# Nanobody design against a Leptonema illini transcobalamin-like protein

The target is the transcobalamin-like C-terminal domain-containing protein from Leptonema illini.

Target sequence: MQPIRIILTGLIALTLLQCGKEPSAPQTSGEVTVEITGKTLTGTIVSGATLLETMDKLKAAGQIQFEASGTGEMTMVDSLNGQKNEGAGDTKRNWLYAHNGKLSPLGIGQLKLNPGDRITWCFVLWQDRESCK

Starting nanobody, numbered sequentially rather than by an antibody scheme: QVQLVESGGGLVQAGGSLRLSCAASGFTFSDGWIHWYRQAPGKEREWVAAIIVIIGFTHYADSVKGRFTISRDNAKNTVYLQMNSLKPEDTAVYYCNVYLGPHYGYYKTYWGQGTQVTVSA

Computed backbone of the complex, before any changes:
């Protein structure tokens, strides 16, 4: 029975690297699900990581391509896996995403994630944005 | 031109309530993705809540869930932030914001001038 001591050794080393401020609680890590046009990917995060950070990791691992504009909290996706936003107007499809089944108005640099969260990317007409779940 | 005007701020005791208003013009209100942010002195701006006006979907920061409610009045082109159970840490200038994304031709964000909320202990 060898369950906890190996984990505690790793956590002890990480805890020592946090000198300079007494943490009130350890950060949690886990997985998030990112679905793009029916393809499901798994990202690994520490609780409170942004969607942008998660997508950057998936891109660095070669699992997605995306381009974004803006900075920090105002970062918005321009293209995903080679499909660019089509632009302005009611007949144009653009990238939107849902967070846990609910269309999100947040930039990808603004949304903070927790383990177990689900992101669904949708390429839709503006009139169809409610279908993004 | 896009314009957002906040009102309804003031001084209130802890445990009290305020309702902020954000009057919007210069864009089709029903297409608005409208946010509240706040900034306390010496701190970074913090996102508070958002509403997708057409469908009424609401989103909240964890720090305000269960205490704050964002809503809209389409006839008045106005978004509200009802703030209940106020705490001293809610003291900040509150800003209304709207994103206009690719459907409107480019990603732009527009800010109001802010309204002060002060919560005394």
């Amino acid at each position: 029975m060898q369950p906890i001591r190996i984990i505690l050794t790793g956590l002890i080393a990480l805890t020592l690297l946090q000198c300079g401020k007494e943490p009130s609680a350890p950060q949690t890590s886990g997985e998030v699900t990112v679905e793009i046009t029916g393809k499901t990917l798994t990202g690994t995060i520490v609780s409170g990581a942004t969607l942008l950070e998660t997508m950057d990791k998936l891109k660095a691992a070669g699992q997605i391509q995306f381009e974004a504009s803006g900075t920090g909290e105002m970062t918005m996706v321009d293209s995903l896996n080679g499909q660019k936003n089509e632009g302005a107007g009611d007949t144009k499809r653009n990238w939107l995403y849902a967070h846990n089944g609910k269309l999100s108005p947040l930039g990808i640099g603004q949304l903070k994630l927790n383990p177990g969260d689900r992101i669904t990317w949708c390429f839709v007409l503006w009139q169809d944005r409610e279908s993004c779940k | 031109q896009v314009q957002l005007v906040e009102s309804g701020g003031g001084l209130v005791q802890a445990g009290g309530s305020l309702r902020l208003s954000c009057a919007a013009s210069g864009f089709t209100f029903s297409d608005g993705w409208i946010h509240w942010y706040r900034q306390a002195p010496g701190k970074e701006r913090e996102w508070v809540a958002a509403i997708i006006v057409i469908i009424g979907f609401t989103h909240y920061a964890d720090s305000v869930k269960g205490r704050f409610t964002i809503s809209r009045d389409n006839a008045k082109n106005t978004v509200y932030l009802q703030m209940n159970s106020l705490k001293p840490e809610d003291t900040a200038v509150y800003y209304c914001n709207v994103y206009l994304g690719p459907h409107y031709g480019y990603y732009k964000t527009y800010w109001g001038q802010g309204t002060q909320v002060t919560v005394s202990a």

All structures and outcomes here are computed predictions of the interface, and none has been tested by experiment.

## CDR3 and the neighbouring loops

I52F+H59W+Y99L+P102H scores far below the starting sequence, which remains the working design. In the binder's CDR2, Ile52 and His59 lie against the target stretch from Lys102 to Pro105. In CDR3, Tyr99 hydrogen-bonds to the backbone of target Glu73, and Pro102 rests on target Asn85 and Asn94. The variant has no reliable modelled placement. Larger rings may crowd these sites, but no one substitution can be blamed.

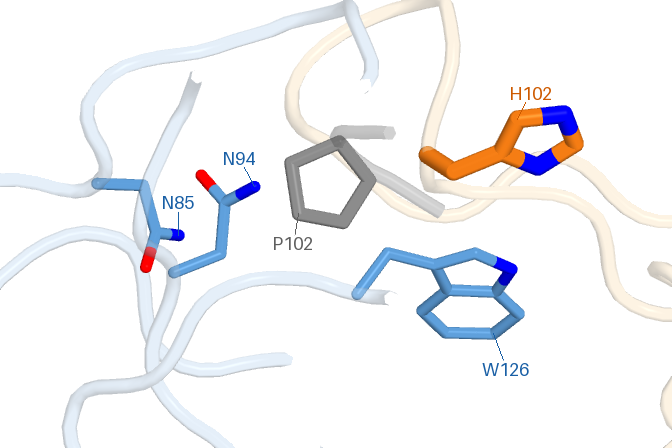
P102H overlaid on the earlier pose near target Asn85, Asn94 and Trp126, with the old side chain gray, the new one orange and target residues blue. Dashes in these pictures mark polar contacts in a single prediction; the text follows the consensus of the predictions, so the two can differ.

H103T+Y107I also scores far below the working design. Binder His103 sits against target Gly89, Asp90 and Trp126 and hydrogen-bonds to Asp90. Binder Tyr107 covers target Met76 and hydrogen-bonds to Asn85 and the Val77 backbone. The shorter, branched replacements plausibly cannot reach the same partners, though the new complex is too uncertain to show this.

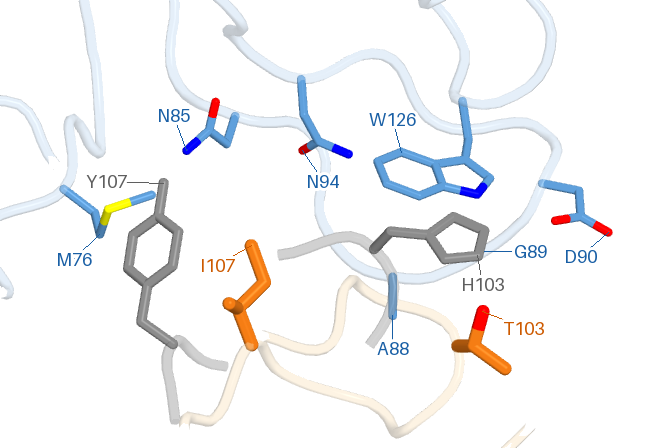
H103T+Y107I overlaid on the earlier pose, with target Met76, Asn85, Gly89, Asp90 and Trp126.

With D31Y+A50L+H103Y+Y104F, the score falls far below that of the working design. Asp31 in CDR1 forms a salt bridge with target Arg129, which tyrosine cannot do, and the His103 side chain that bonds to target Asp90 is replaced again. Binder Ala50 and Tyr104 only graze the target beforehand. No dependable pose emerges, so lost polar contacts and added bulk are both possible causes.

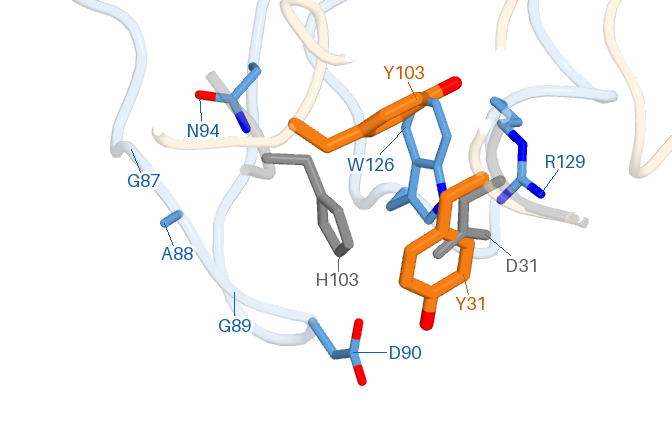
H103Y and D31Y overlaid on the earlier pose, with target Gly89, Asp90, Trp126 and Arg129.

Y99I+H103T scores far below the working design as well. Isoleucine lacks both the hydroxyl and the ring that binder Tyr99 offers to target Glu73 and Met74, and the variant cannot be placed with confidence. The repeated losses involving binder His103 suggest that it suits the target's Gly89–Asp90 loop, although it has not been changed alone.

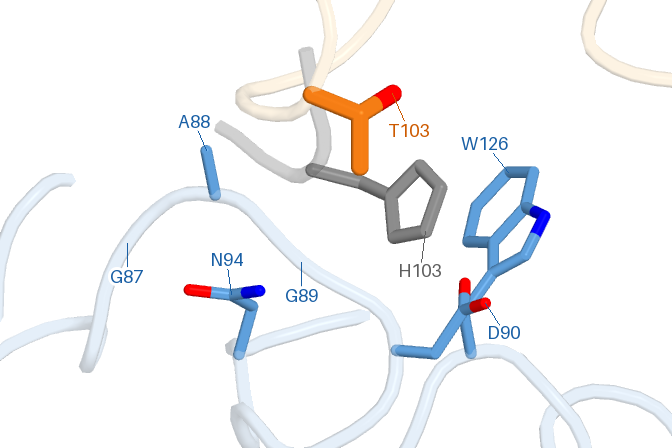
H103T overlaid on the earlier pose beside target Gly87 to Asp90, Asn94 and Trp126.

The design with I52F+Y107E likewise scores far below the working design, so the starting sequence stays. Its binding geometry is unresolved. Phenylalanine may be too bulky where binder Ile52 meets target Leu103, Ser104 and Pro105, while glutamate would put a charge where an aromatic ring covers the nonpolar target Met76.

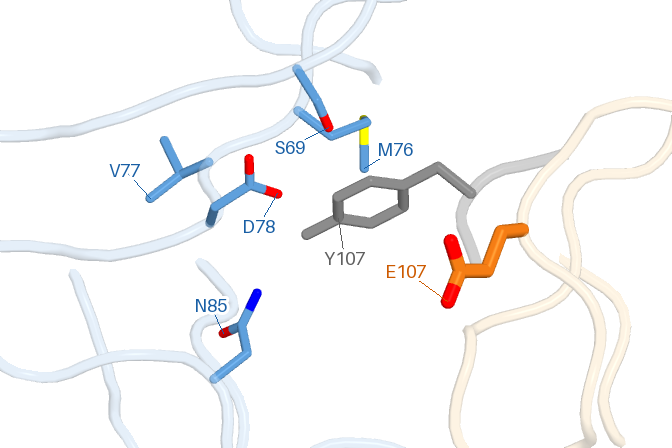
Y107E overlaid on the earlier pose, with target Met76, Val77, Asp78 and Asn85.

## CDR2 and the surface around target Trp126

I54E+F57D+L100T+Y106F scores far above the starting sequence and becomes the working design. In CDR2, the hydrophobic Ile54 and Phe57 had leaned on target Arg129 and Lys102. Glu54 and Asp57 now form salt bridges with those same residues, although Glu54 also comes near the like charge of target Glu130. In CDR3, Phe106 settles on target Asn94, Leu96 and Trp126, where the tyrosine had no lasting contact. Position 100 has none before or after.

The pose shifts too: framework Tyr37 and Trp47 gain contacts with target Met74 and Glu73 respectively, and binder Asp31 loses its hold on target Trp126 and Arg129. Charge pairing is an appealing explanation for the gain, but it cannot be separated from the new packing.

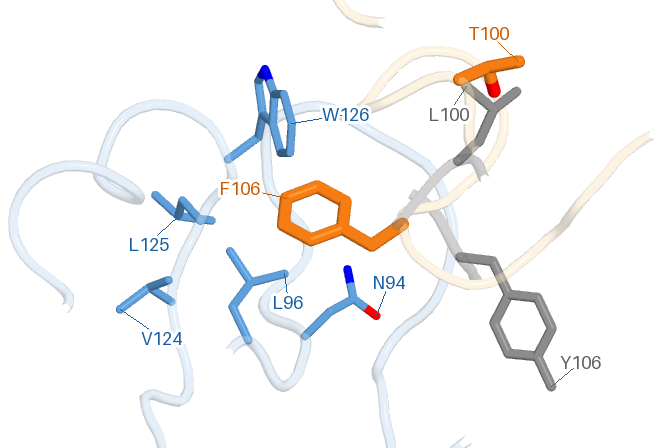
Y106F and L100T, with the old binder overlaid on the new pose near target Asn94, Leu96 and Trp126.

E54W+F106T scores far below this new working design. Tryptophan cannot keep the salt bridge to target Arg129, and threonine offers much less surface than phenylalanine to target Leu96 and Trp126. Either loss could explain why the prediction finds no convincing arrangement.

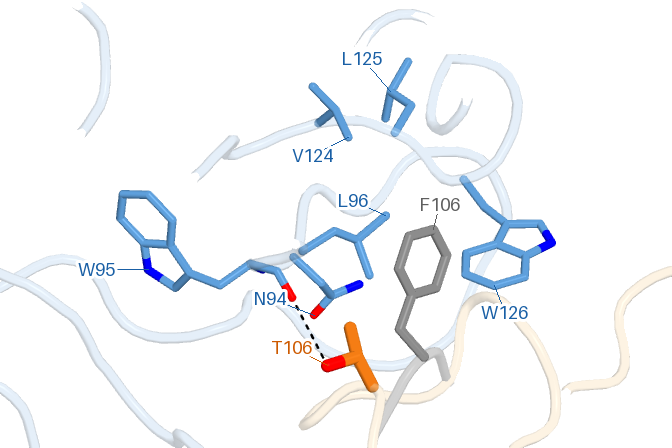
F106T with target Asn94, Trp95, Leu96 and Trp126.

W33F+Y107I scores below the working design. Trp33 in CDR1 spans target Leu96, Leu103, Ser104, Pro105 and Trp126, whereas the smaller phenylalanine gives up Leu96 and Ser104. Binder Tyr107 had rested on target Asn85, and isoleucine only brushes that residue and Met76. Binder Asp31 regains a hydrogen bond to target Trp126, apparently too little to offset the thinner packing.

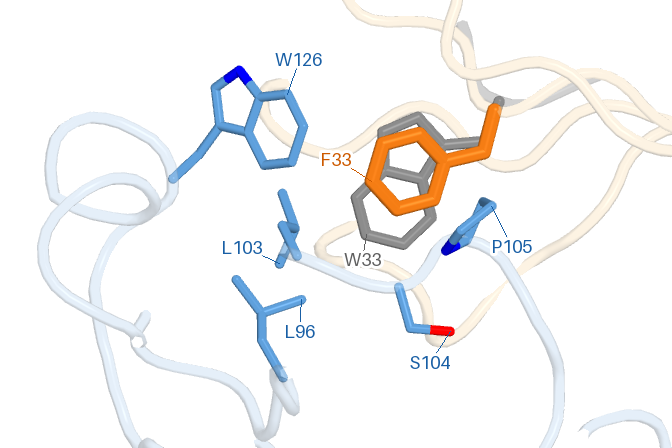
W33F with target Leu96, Leu103, Ser104, Pro105 and Trp126.

I55N+F106Y scores above the working design, and both substitutions are carried forward. Position 55 in CDR2 has no persistent target contact as either residue. The restored binder Tyr106 just grazes target Ala88 in this model, giving up the phenylalanine's contacts with Asn94, Leu96 and Trp126. The contacts do not explain the gain.

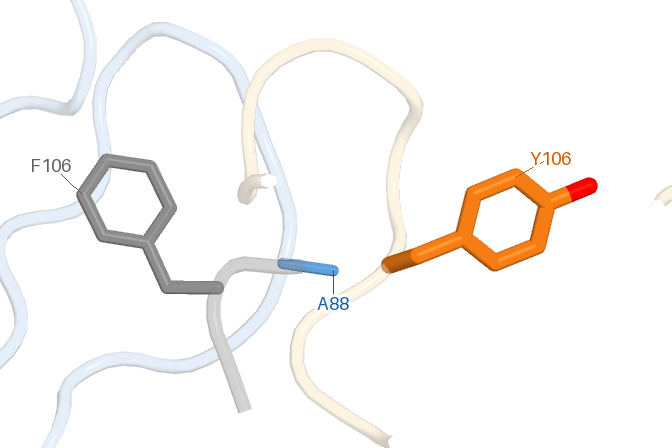
F106Y, with the old binder overlaid on the new pose near target Ala88.

I52F+G101M puts the score far below that of the working design. Binder Ile52 lies against target Pro105, and Gly101 in CDR3 lightly touches target Trp126. The variant yields no trustworthy pose, as with both earlier designs containing I52F. Crowding at position 52 would fit that pattern, though replacing glycine could also restrict the shape of CDR3.

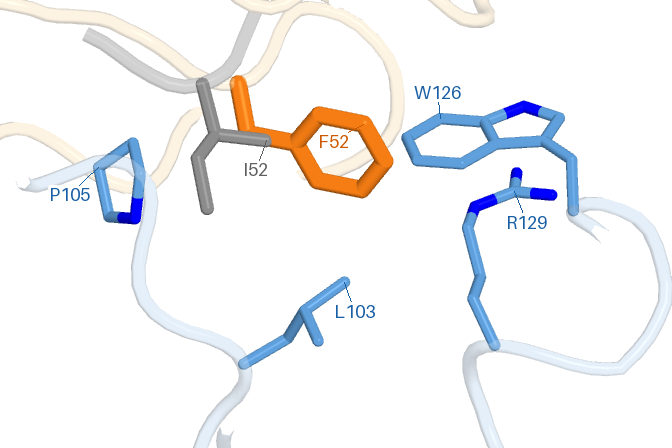
I52F with target Leu103, Pro105, Trp126 and Arg129.

## The target loops around Gly89 and Pro105

Y99I+P102D scores about level with the working design and is not adopted. Binder Tyr99 has no stable target contact in this background, and neither does isoleucine. Binder Pro102 had lain against target Gly89 and Trp126, with a backbone hydrogen bond to Gly89, while aspartate only skims Gly89. Binder Tyr107 also leaves target Gly87. These contacts appear dispensable, or their loss is offset in some unseen way.

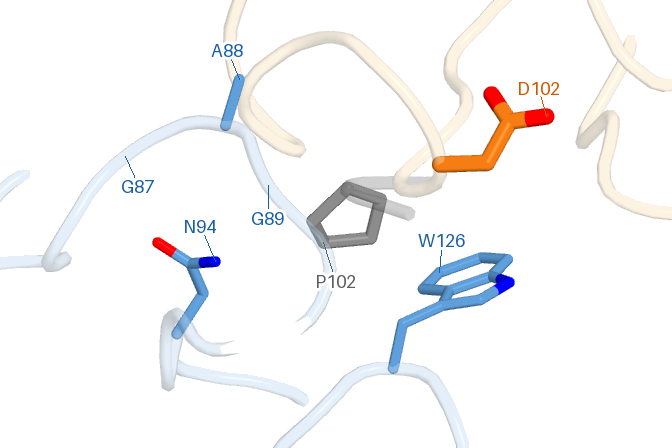
P102D with target Gly87, Ala88, Gly89, Asn94 and Trp126.

The CDR1 pair W33A+H35N scores far below the working design. Alanine removes the broad ring that covers target Leu96, Leu103, Pro105 and Trp126. Binder His35 hydrogen-bonds to the backbone of target Pro105 and touches Leu106, and asparagine, though also polar, may lack the shape to do both. The variant has no reliable pose, consistent with damage to a central patch.

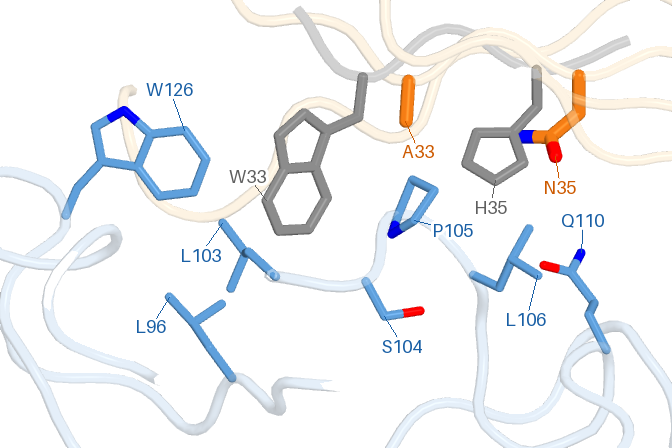
W33A+H35N with target Leu96, Leu103, Pro105, Leu106 and Trp126.

Y104R+Y107R leaves the score about unchanged, and the working design is retained. Binder Arg104 brushes target Ala88, where the tyrosine had no consistent contact. Binder Arg107 lies along target Met76, while Tyr107 had touched Gly87. Neither arginine finds a salt bridge, so the design seems to trade one modest contact for another.

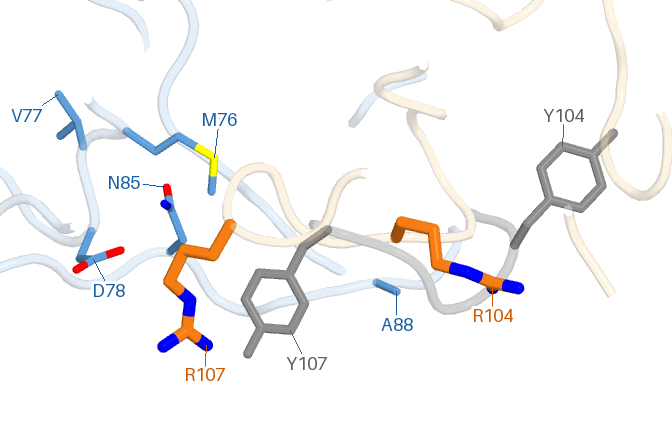
Y104R+Y107R, with the old binder overlaid on the new pose near target Met76, Asp78, Asn85 and Ala88.

P102D+Y107I scores above the working design and replaces it. Binder Ile107 fits against target Asn85, Gly87 and Asn94, where tyrosine reached only Gly87. Binder Asp102 keeps just a light touch on target Trp126, but the backbone hydrogen bond to target Gly89 passes to binder His103, and binder Tyr104 comes to rest on target Ala88. Binder Trp33 loses its contact with target Trp126.

Both substitutions have appeared with other partners without a gain. Their value therefore seems to depend on context, perhaps because together they let CDR3 sit differently along the target loop.

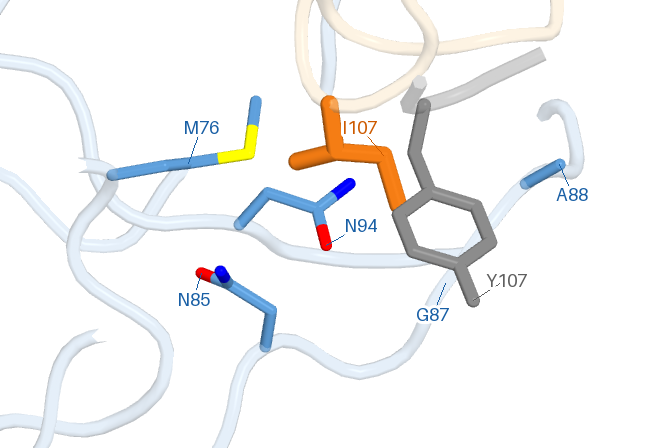
Y107I with target Met76, Asn85, Gly87, Ala88 and Asn94.

## CDR1 and CDR3 across the interface

D31S+I52T+Y99L+D102T scores far below the updated working design. Binder Ser31 hydrogen-bonds to target Trp126, which Asp31 had simply rested against, and binder Trp33 regains that ring. However, Thr52 hardly reaches target Pro105, Leu99 loses the tyrosine's contact with target Met76, and Thr102 has no steady partner. CDR3 also loses its backbone bond to target Gly89 and its packing against Ala88 and Leu96. The scattered losses probably outweigh the gains.

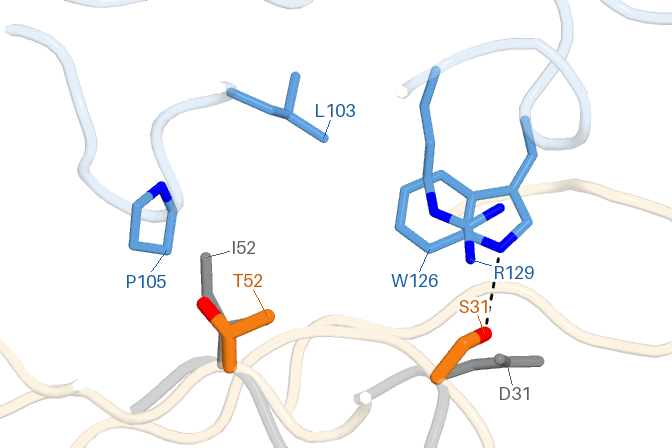
D31S and I52T with target Leu103, Pro105, Trp126 and Arg129.

H35G+Y99K also scores far below the working design. Glycine deletes the side chain that binder His35 presents to target Pro105 and Leu106, and lysine puts a flexible, charged chain where binder Tyr99 meets target Met76. The modelled complex is too uncertain to show which matters more.

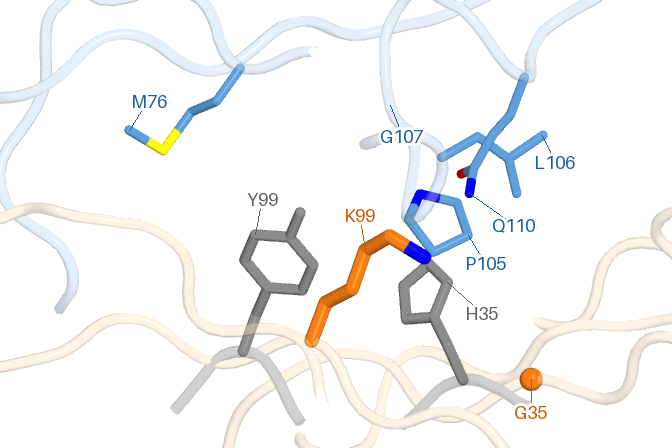
H35G+Y99K with target Met76, Pro105, Leu106 and Gln110.

For W33V+H103F, the score is again far below that of the working design. Binder Val33 keeps target Pro105 but misses Leu103 and Ser104. Binder Phe103 merely grazes target Ala88, without the histidine's backbone bond to Gly89 or its contact with Asp90. The pose shifts, and binder Asp31 and Ile107 part from target Trp126 and Gly87 respectively. Phenylalanine has the same backbone atoms as histidine, so the lost bond suggests that the loop has been displaced.

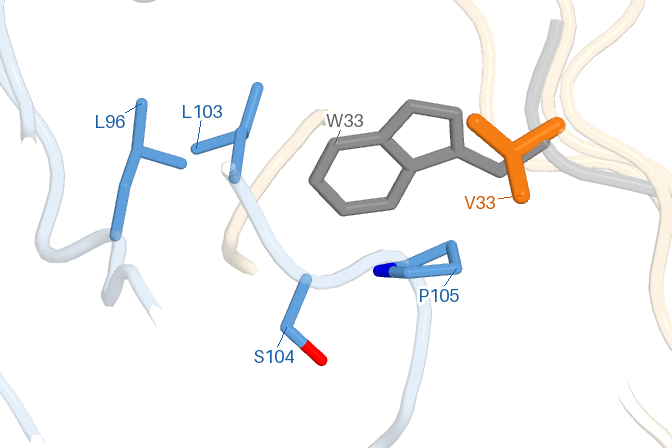
W33V with target Leu96, Leu103, Ser104 and Pro105.

Y106F+K108N scores below the working design. In the current model, binder Tyr106 lies across target Leu96, Trp126 and Arg129, and phenylalanine keeps Leu96 and Trp126 only. Binder Asn108 brushes target Ala88, where lysine had no lasting contact. Binder Trp33 recovers target Trp126, but binder His103 loses its bond to target Gly89 and Tyr104 leaves target Ala88. Since Y106F was earlier part of a large gain, any preference for the hydroxyl may depend on the surrounding loop.

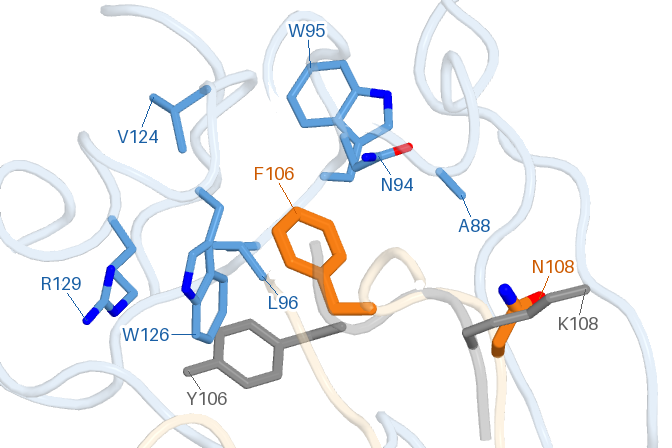
Y106F+K108N with target Ala88, Leu96, Trp126 and Arg129.

## The whole interface

The best design overall is I54E+I55N+F57D+L100T+P102D+Y107I, with position 106 back at its original tyrosine. It scores far above the starting nanobody, and its interface is predicted with confidence.

Final sequence: QVQLVESGGGLVQAGGSLRLSCAASGFTFSDGWIHWYRQAPGKEREWVAAIIVENGDTHYADSVKGRFTISRDNAKNTVYLQMNSLKPEDTAVYYCNVYTGDHYGYIKTYWGQGTQVTVSA

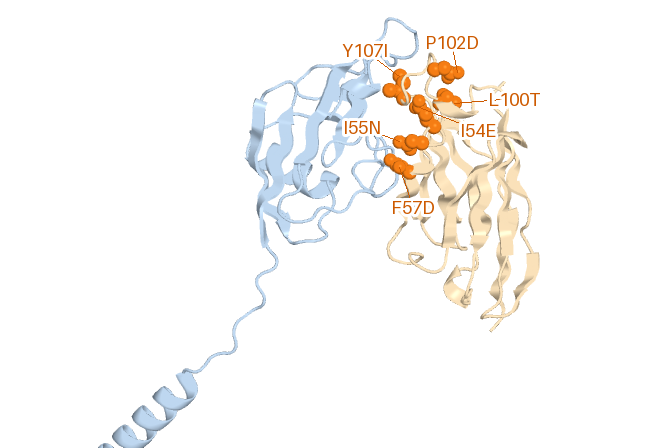
The final complex, with the target pale blue, the binder pale orange and the side chains that differ from the start as orange spheres.

The predictions favor a binder that closely covers the target stretch from Leu103 to Leu106. That means a broad aromatic ring at binder Trp33, a side chain that both packs and hydrogen-bonds at His35, and a medium-sized aliphatic group at Ile52. Beside this patch, they favor acidic residues at binder positions 54 and 57, facing target Arg129 and Lys102. The framework takes part too: binder Tyr37, Trp47 and Trp111 together cover target Glu73, Met74 and Gln110, and binder Asp62 pairs with target Lys112, although no design tests these positions.

In CDR3, the favored arrangement has His103 against target Gly89 and Asp90, an aromatic residue at 106 over target Leu96 and Trp126, and Ile107, in company with Asp102, against target Asn85, Gly87 and Asn94. Binder Tyr99 and Tyr104 add packing on target Met76 and Ala88, but appear replaceable in some backgrounds.

The predictions disfavor designs that shrink binder Trp33, replace His35 or His103, put phenylalanine or threonine at 52, or remove the acid at 54 together with the ring at 106. Every substitution was made alongside others, so these preferences are inferred from combinations and are best supported where the pattern recurs.